# Side-chain changes in a minibinder against a DUF1579 protein

The starting design is a helical, 91-residue minibinder that sits against loops and strands of its target, a DUF1579 domain-containing protein from Pseudorhodoplanes sinuspersici. No binder described here has been made or assayed; structures and binding effects alike are computed.

Target sequence: MMAKPQQEHEWLQQLVGEWDFEGECMMGPDQPPMKNTGTCTTRSLGGLWFLSEGSGEMPGGGMMNSIITLGYDPQKQRYVGSFIASMMTHMWLYEGTLDASGKVLTLDTEGPSMSGDGTMTTYQDIVTIESKDHWVLSSQAKGPDGQWMKFMTAHYRRKK

Starting design: SKRRKLRLLRRMRREVRRKLRFARENGEPPERIAFYAPADRFADRMIAALEALPDDASDRDARRALRRVRNDMLYNPGNFGLIALFRPVFD

Backbone model:
Amino acid sequence: MMAKPQQEHEWLQQLVGEWDFEGECMMGPDQPPMKNTGTCTTRSLGGLWFLSEGSGEMPGGGMMNSIITLGYDPQKQRYVGSFIASMMTHMWLYEGTLDASGKVLTLDTEGPSMSGDGTMTTYQDIVTIESKDHWVLSSQAKGPDGQWMKFMTAHYRRKK
Amino acid sequence: SKRRKLRLLRRMRREVRRKLRFARENGEPPERIAFYAPADRFADRMIAALEALPDDASDRDARRALRRVRNDMLYNPGNFGLIALFRPVFD
């Protein structure tokens, strides 16, 4: 007996496909944002999970490979997932919610503070659906004053 | 060389501290402090790592010591700007 996909699992399936991305990463207050590009291939796993394999240039050169998994846990009533990358050793674990419009998925996660003092802080990766062929990923970190500071935005457009 | 890297790092730390103090004294936007405070901390760590090496340490030993601090920066993707700031030291 297999679990059947529900609306939240089906929502994730709209992201399945081949995508190009163009992003900007904040490089600090006295440098302009650095642009980067790449691609990702995404697929469904049994209609319950979304898997993404990405490849792109890092700010400052070199290539980064990434794996993102996303699903929905009905017992938690939360979207769930993970993010790993070829040059980072921290596994980012997601829990999130989709807004009432059905267009904005906010993924909460925790990781080491950018301060480097060994403390953990809260981050968000936000997926915003612009159209069937265009979505935006933005990333933000909670600063010591409790305000969110965005440090990355990437536009994903479906390959044609 | 160890000596060249220390001189460069100490100069960079002075600039970071100057910018950090100015931002705190003049009420600049919090993102400036959020960038330069960790920059000061990582500069301190790199200087300490080099100072812990023997005076006759090789260039290879100096690069290895700094690589450990660099890897700790990369533990967080939000620190790519810090990596860029200190890039001349890692060369």

The binder's second helix lies along two target loops, Gly28 to Asp30 and Met114 to Asp117, and its Lys19 and Arg32 form salt bridges with target Asp30. Binder residues 74 to 80, spanning the loop between the third and fourth helices, meet a largely hydrophobic patch that includes target Met88, Trp92 and Tyr123. Each variant is compared with the baseline, the best design so far.

## Pro38Glu/Arg41Lys/Asn76Asp/Ala84Ser

With Pro38Glu/Arg41Lys/Asn76Asp/Ala84Ser, predicted affinity worsens sharply. No reliable pose emerges, so the new contacts are unknown. Binder Pro38 and Asn76 both originally touch target Met114, and two carboxylates may be poorly tolerated beside that nonpolar side chain.

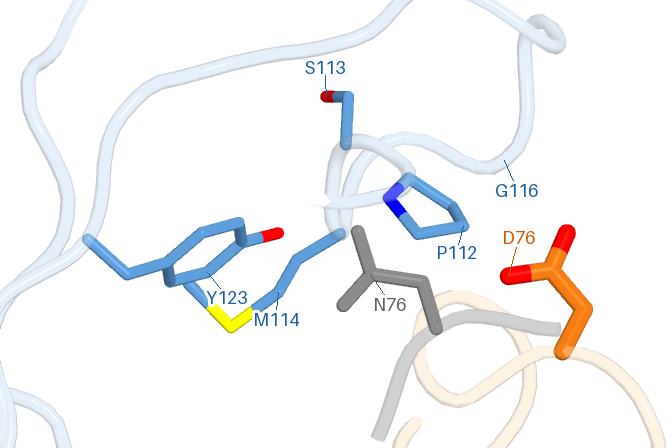
Asn76Asp, with the old side chain gray, the new one orange, and target residues including Pro112, Met114 and Tyr123 blue. Throughout, dashed lines are the polar contacts of just the one model drawn; some don't hold up in repeat predictions, and the text doesn't count them.

## Ala34Leu/Tyr75Asn/Asn76Ser

Following Ala34Leu/Tyr75Asn/Asn76Ser, the target is predicted to be bound far better, and this variant becomes the baseline. Binder Asn75 hydrogen-bonds to target Thr89 and the His90 backbone, where tyrosine only packed. Binder Ser76 bonds to the backbone of target Pro112 and Ser113, and Leu34 reaches target Pro144. The smaller side chains may let the loop settle closer, since binder Pro77 gains target Tyr123 and Phe151.

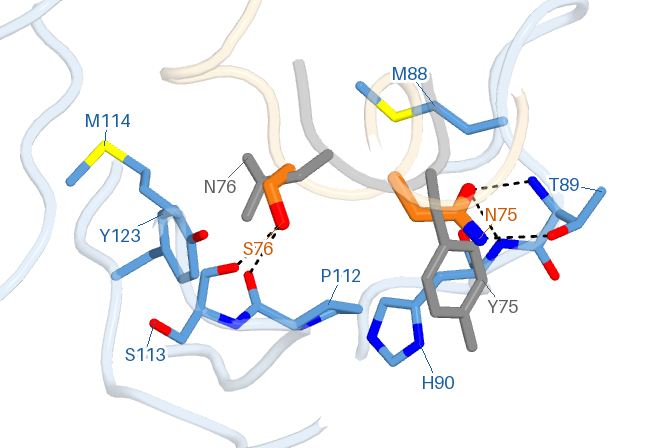
Tyr75Asn/Asn76Ser beside target Thr89, His90, Pro112 and Ser113.

## Glu31Gln/Tyr36Leu/Asn79Leu/Phe80Arg

One would expect the Glu31Gln/Tyr36Leu/Asn79Leu/Phe80Arg variant to bind much more weakly than the baseline. The leucines forfeit hydrogen bonds to target Asp30 and the Met114 backbone. Binder Arg80 keeps only target Met87 of the phenylalanine's four nonpolar partners, and its charge probably suits them poorly.

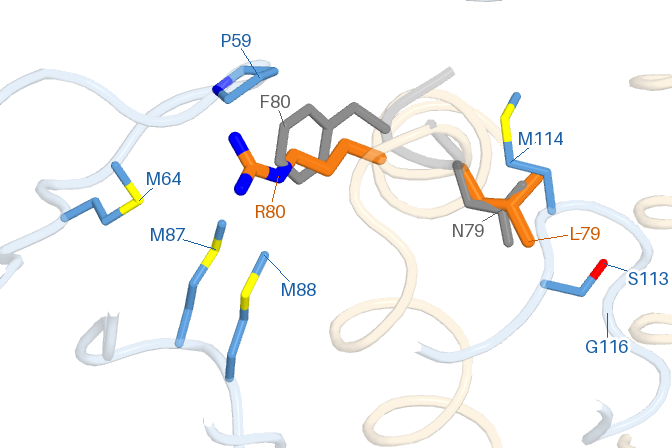
Asn79Leu/Phe80Arg near target Pro59, Met87 and Met114.

## Lys19Glu/Asn79Asp/Phe80Lys

As far as predicted binding goes, Lys19Glu/Asn79Asp/Phe80Lys is severely detrimental. The complex cannot be modelled with confidence. Plausible causes include repulsion between binder Glu19 and target Asp30, and new charges beside target Met114 and Met87.

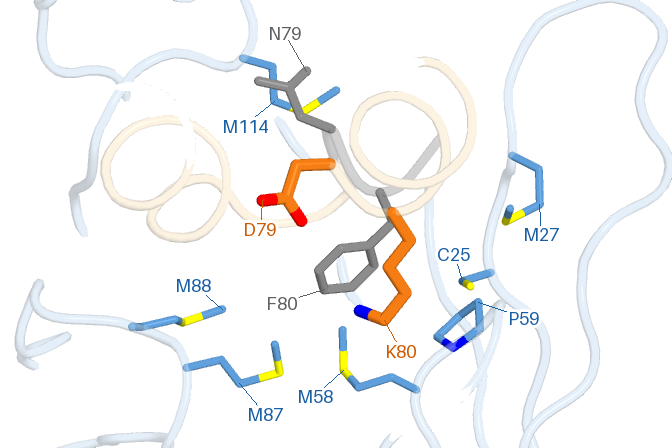
Asn79Asp/Phe80Lys with target Pro59, Met87 and Met114.

## Pro38Leu

With Pro38Leu, predicted affinity improves, and the change is carried forward. Leucine touches target Met114 and Ser115 as proline did, but may fit them better while favoring a regular helix. Nearby, binder Arg41 trades a backbone hydrogen bond for a salt bridge with target Asp117.

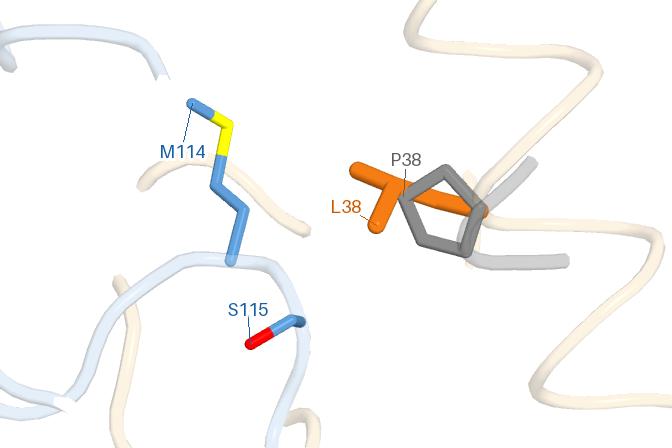
Pro38Leu against target Met114 and Ser115.

## Lys19Arg/Phe35Arg/Arg41Glu/Pro77Arg

After Lys19Arg/Phe35Arg/Arg41Glu/Pro77Arg, the target is expected to be bound far worse. Binder Arg19 preserves the salt bridge to target Asp30, but Glu41 loses the one to target Asp117. Although binder Arg77 pairs with target Asp125, that may not repay burying a charge among aromatic rings.

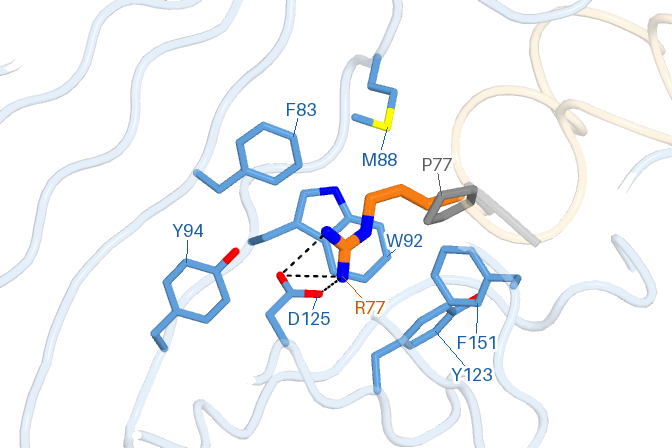
Pro77Arg among target Phe83, Trp92, Asp125 and Phe151.

## Arg41Leu/Phe42Leu/Arg45Lys/Asp72Glu

The Arg41Leu/Phe42Leu/Arg45Lys/Asp72Glu variant would be expected to bind far more weakly. Binder Lys45 retains the hydrogen bond to the backbone of target Gly116, but the binder's Leu42 and Glu72 make no lasting contact, and its Leu41 cannot pair with target Asp117. Together these losses probably loosen the hold on this loop.

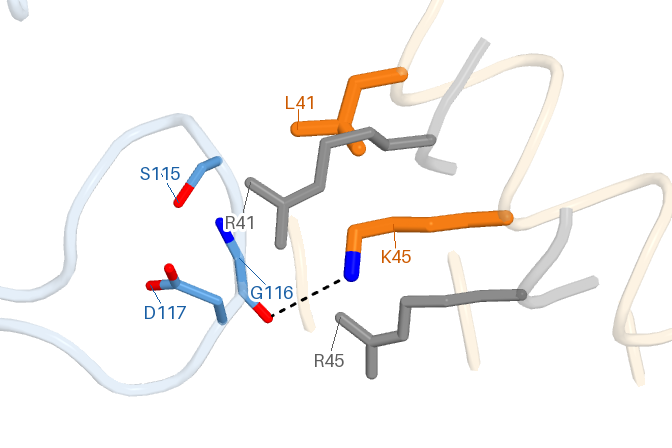
Arg41Leu/Arg45Lys beside target Ser115, Gly116 and Asp117.

## Pro30Ala/Asp40Ala/Asn71Gln/Ala84Val

For modelled binding, Pro30Ala/Asp40Ala/Asn71Gln/Ala84Val is beneficial, and all four changes enter the baseline. The binder's longer Gln71 reaches target Thr89 and hydrogen-bonds to the Met87 backbone. Binder Val84 rests on target Met27, which alanine only grazed. The two new alanines make little or no contact, although no single change can be credited.

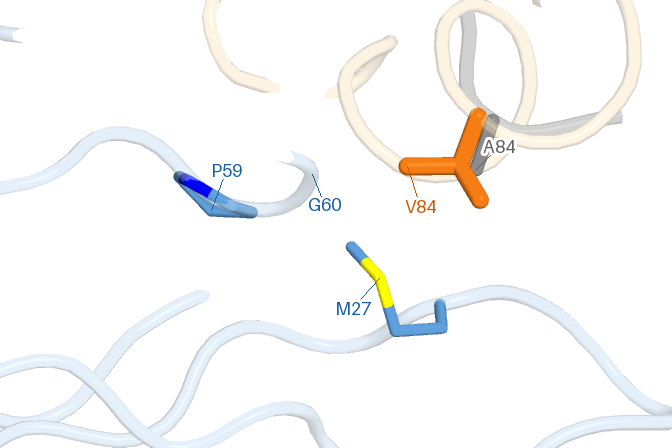
Ala84Val near target Met27, Pro59 and Gly60.

## Pro77Gln

With Pro77Gln, computed affinity worsens. Glutamine keeps target Trp92, Tyr123 and Phe151 but loses Met88. A flexible, polar side chain probably suits this hydrophobic pocket less well than the rigid proline ring.

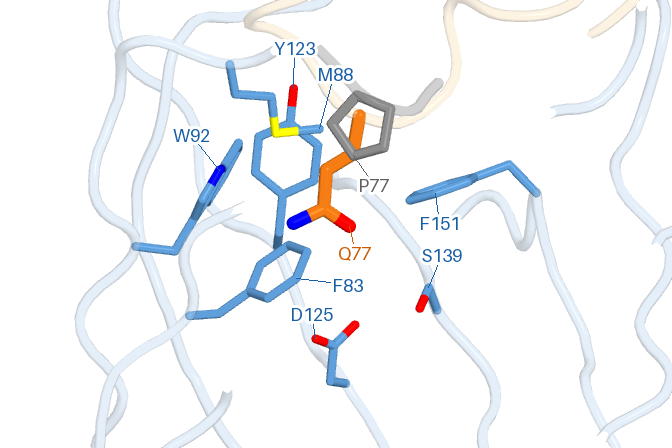
Pro77Gln among target Met88, Trp92, Tyr123 and Phe151.

## Lys19Asp/Leu38Asp/Phe42His

Following Lys19Asp/Leu38Asp/Phe42His, the target is predicted to be bound less well. Binder Asp19 faces target Asp30 with a like charge instead of a salt bridge, and Asp38 gives up packing against target Met114. A new hydrogen bond from binder His42 to that methionine's backbone apparently does not compensate.

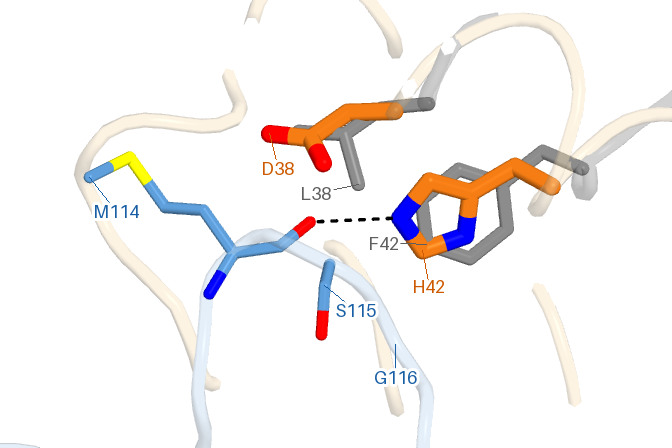
Leu38Asp/Phe42His beside target Met114, Ser115 and Gly116.

## Asn75Ser/Asn79Leu/Phe80His

One would expect Asn75Ser/Asn79Leu/Phe80His to weaken binding greatly. Replacing the asparagines removes hydrogen bonds to target Thr89 and the Met114 backbone, probably because serine is too short and leucine has no polar group. Binder His80 also loses the phenylalanine's contact with target Pro59.

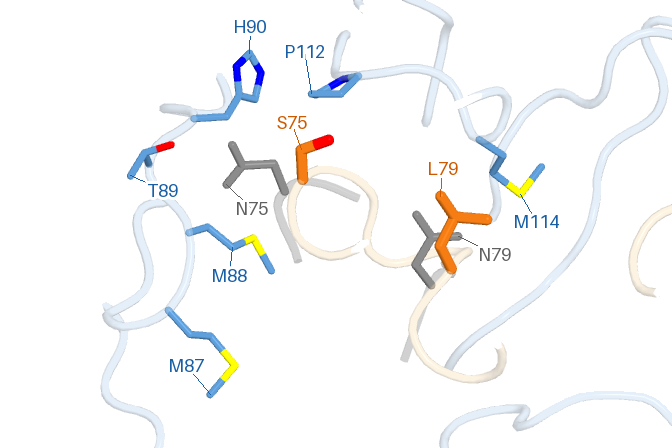
Asn75Ser/Asn79Leu near target Thr89, Pro112 and Met114.

## Ser76Met/Gly78Met/Asn79Phe/Gly81Tyr

In terms of predicted binding, Ser76Met/Gly78Met/Asn79Phe/Gly81Tyr is detrimental. The larger side chains add packing against target Met27, Met64 and Phe151, but hydrogen bonds to target Tyr123 and Met114 disappear. Binder Leu38 and Phe42 also lose target Ser115, suggesting that the bulk shifts the second helix.

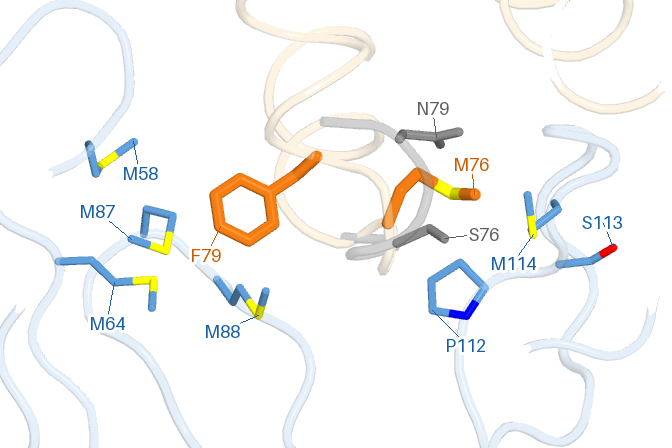
Ser76Met/Asn79Phe with target Met64, Met88, Pro112 and Met114.

## Asp72His

With Asp72His, predicted affinity falls. Both side chains touch target Gly116, and hydrogen bonds are gained elsewhere, so the contacts do not explain the result.

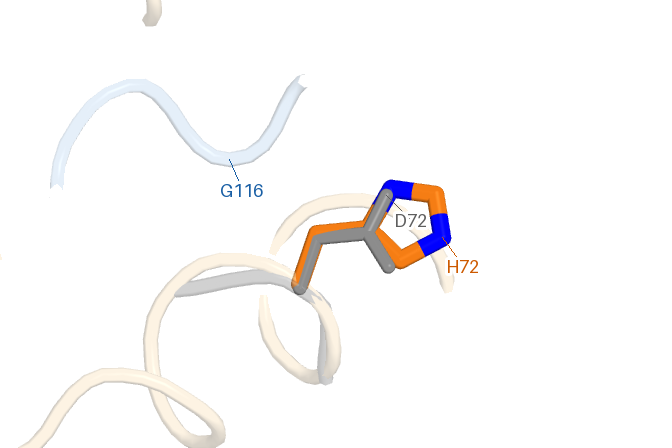
Asp72His beside target Gly116.

## Glu31Asp/Phe42Trp/Asn75Gln/Val84Glu

After Glu31Asp/Phe42Trp/Asn75Gln/Val84Glu, the target is expected to be bound about as well as by the baseline, which is retained. Binder Gln75 preserves the amide's hydrogen bonds to target Thr89, and Trp42 keeps the aromatic packing while bonding to the backbone of target Met114. Losses elsewhere, including binder Arg32's salt bridge to target Asp30, may offset the gains.

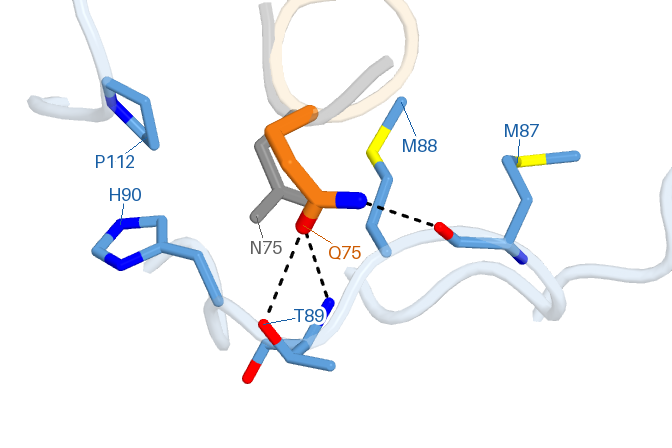
Asn75Gln near target Met87, Thr89 and Pro112.

## Tyr36Asn/Phe42Glu/Asn75Met

The Tyr36Asn/Phe42Glu/Asn75Met variant would be expected to bind much less tightly. Without their rings, binder positions 36 and 42 merely brush target Pro29 and Ser115. Binder Met75 still touches target Pro112 but lacks the amide that bonded to target Thr89, so three regions appear to weaken together.

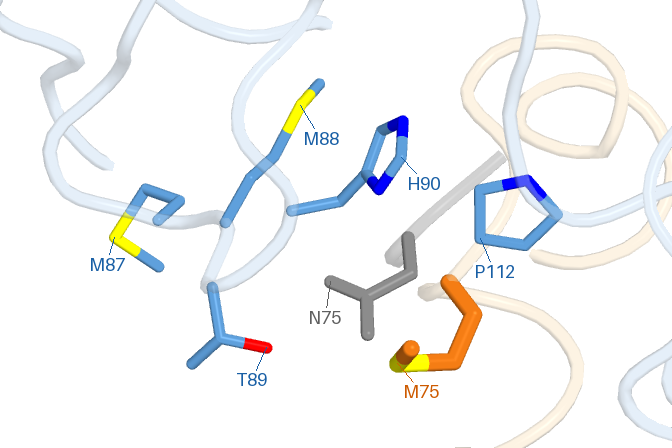
Asn75Met near target Thr89 and Pro112.

## Tyr36Phe/Leu38Tyr/Pro77Leu

As far as computed binding goes, Tyr36Phe/Leu38Tyr/Pro77Leu is detrimental. Binder Phe36 lacks the hydroxyl that bonded to target Asp30. The binder's Tyr38 and Leu77 keep the same partners as before, but their bulk may disturb the fit, as its Ser76 loses a hydrogen bond to target Tyr123.

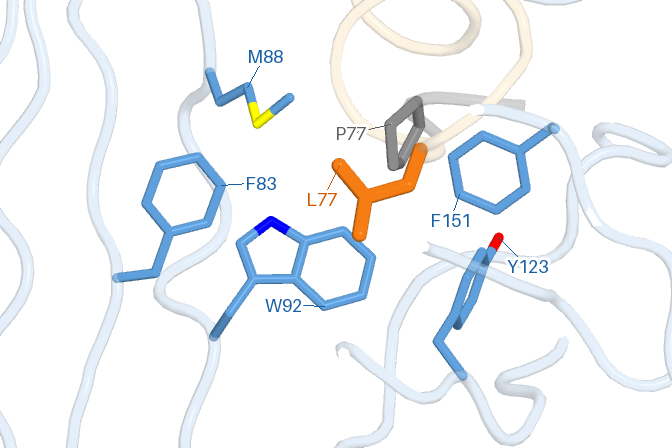
Pro77Leu among target Met88, Trp92, Tyr123 and Phe151.

## The resulting design and the target's preferences

The best design carries Pro30Ala/Ala34Leu/Pro38Leu/Asp40Ala/Asn71Gln/Tyr75Asn/Asn76Ser/Ala84Val. It is predicted to bind far better than the starting design, through a confidently modelled interface.

Final design: SKRRKLRLLRRMRREVRRKLRFARENGEPAERILFYALAARFADRMIAALEALPDDASDRDARRALRRVRQDMLNSPGNFGLIVLFRPVFD

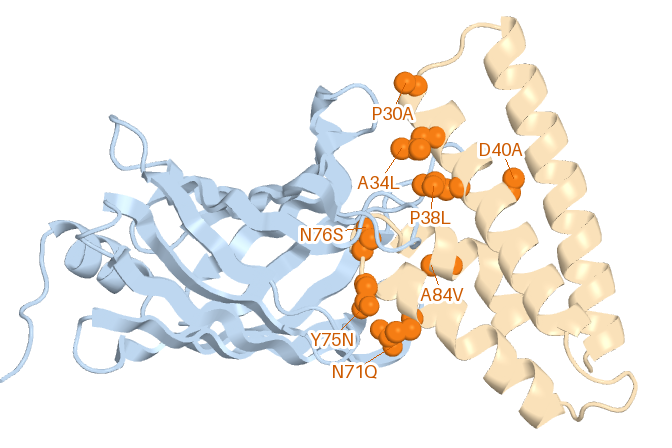
The final complex, with the target pale blue, the binder pale orange, and side chains that differ from the start as orange spheres.

The predictions favor a compact binder loop, with Pro77 in the pocket formed by target Met88, Trp92, Tyr123 and Phe151. Around it they favor neutral hydrogen-bonding groups: amides at binder positions 71, 75 and 79 for target Met87, Thr89 and Met114, and serine at 76 for target Tyr123.

Nonpolar packing extends the preferred interface, with binder Leu38 and an aromatic residue at 42 against target Met114 to Gly116, and binder Leu34, Phe80 and Val84 against target Pro144, Pro59 and Met27, respectively. Target Asp30 is best met by positive charges at binder positions 19 and 32 and the hydroxyl of Tyr36, and target Asp117 by binder Arg41.

Most of these preferences are inferred from grouped changes, since only binder positions 38, 72 and 77 are varied alone. Within that limit, the predictions argue against acids at binder positions 19, 38 and 41, histidine at 72, charges at 79 and 80, replacement of Pro77, and bulk that adds packing at the expense of hydrogen bonds.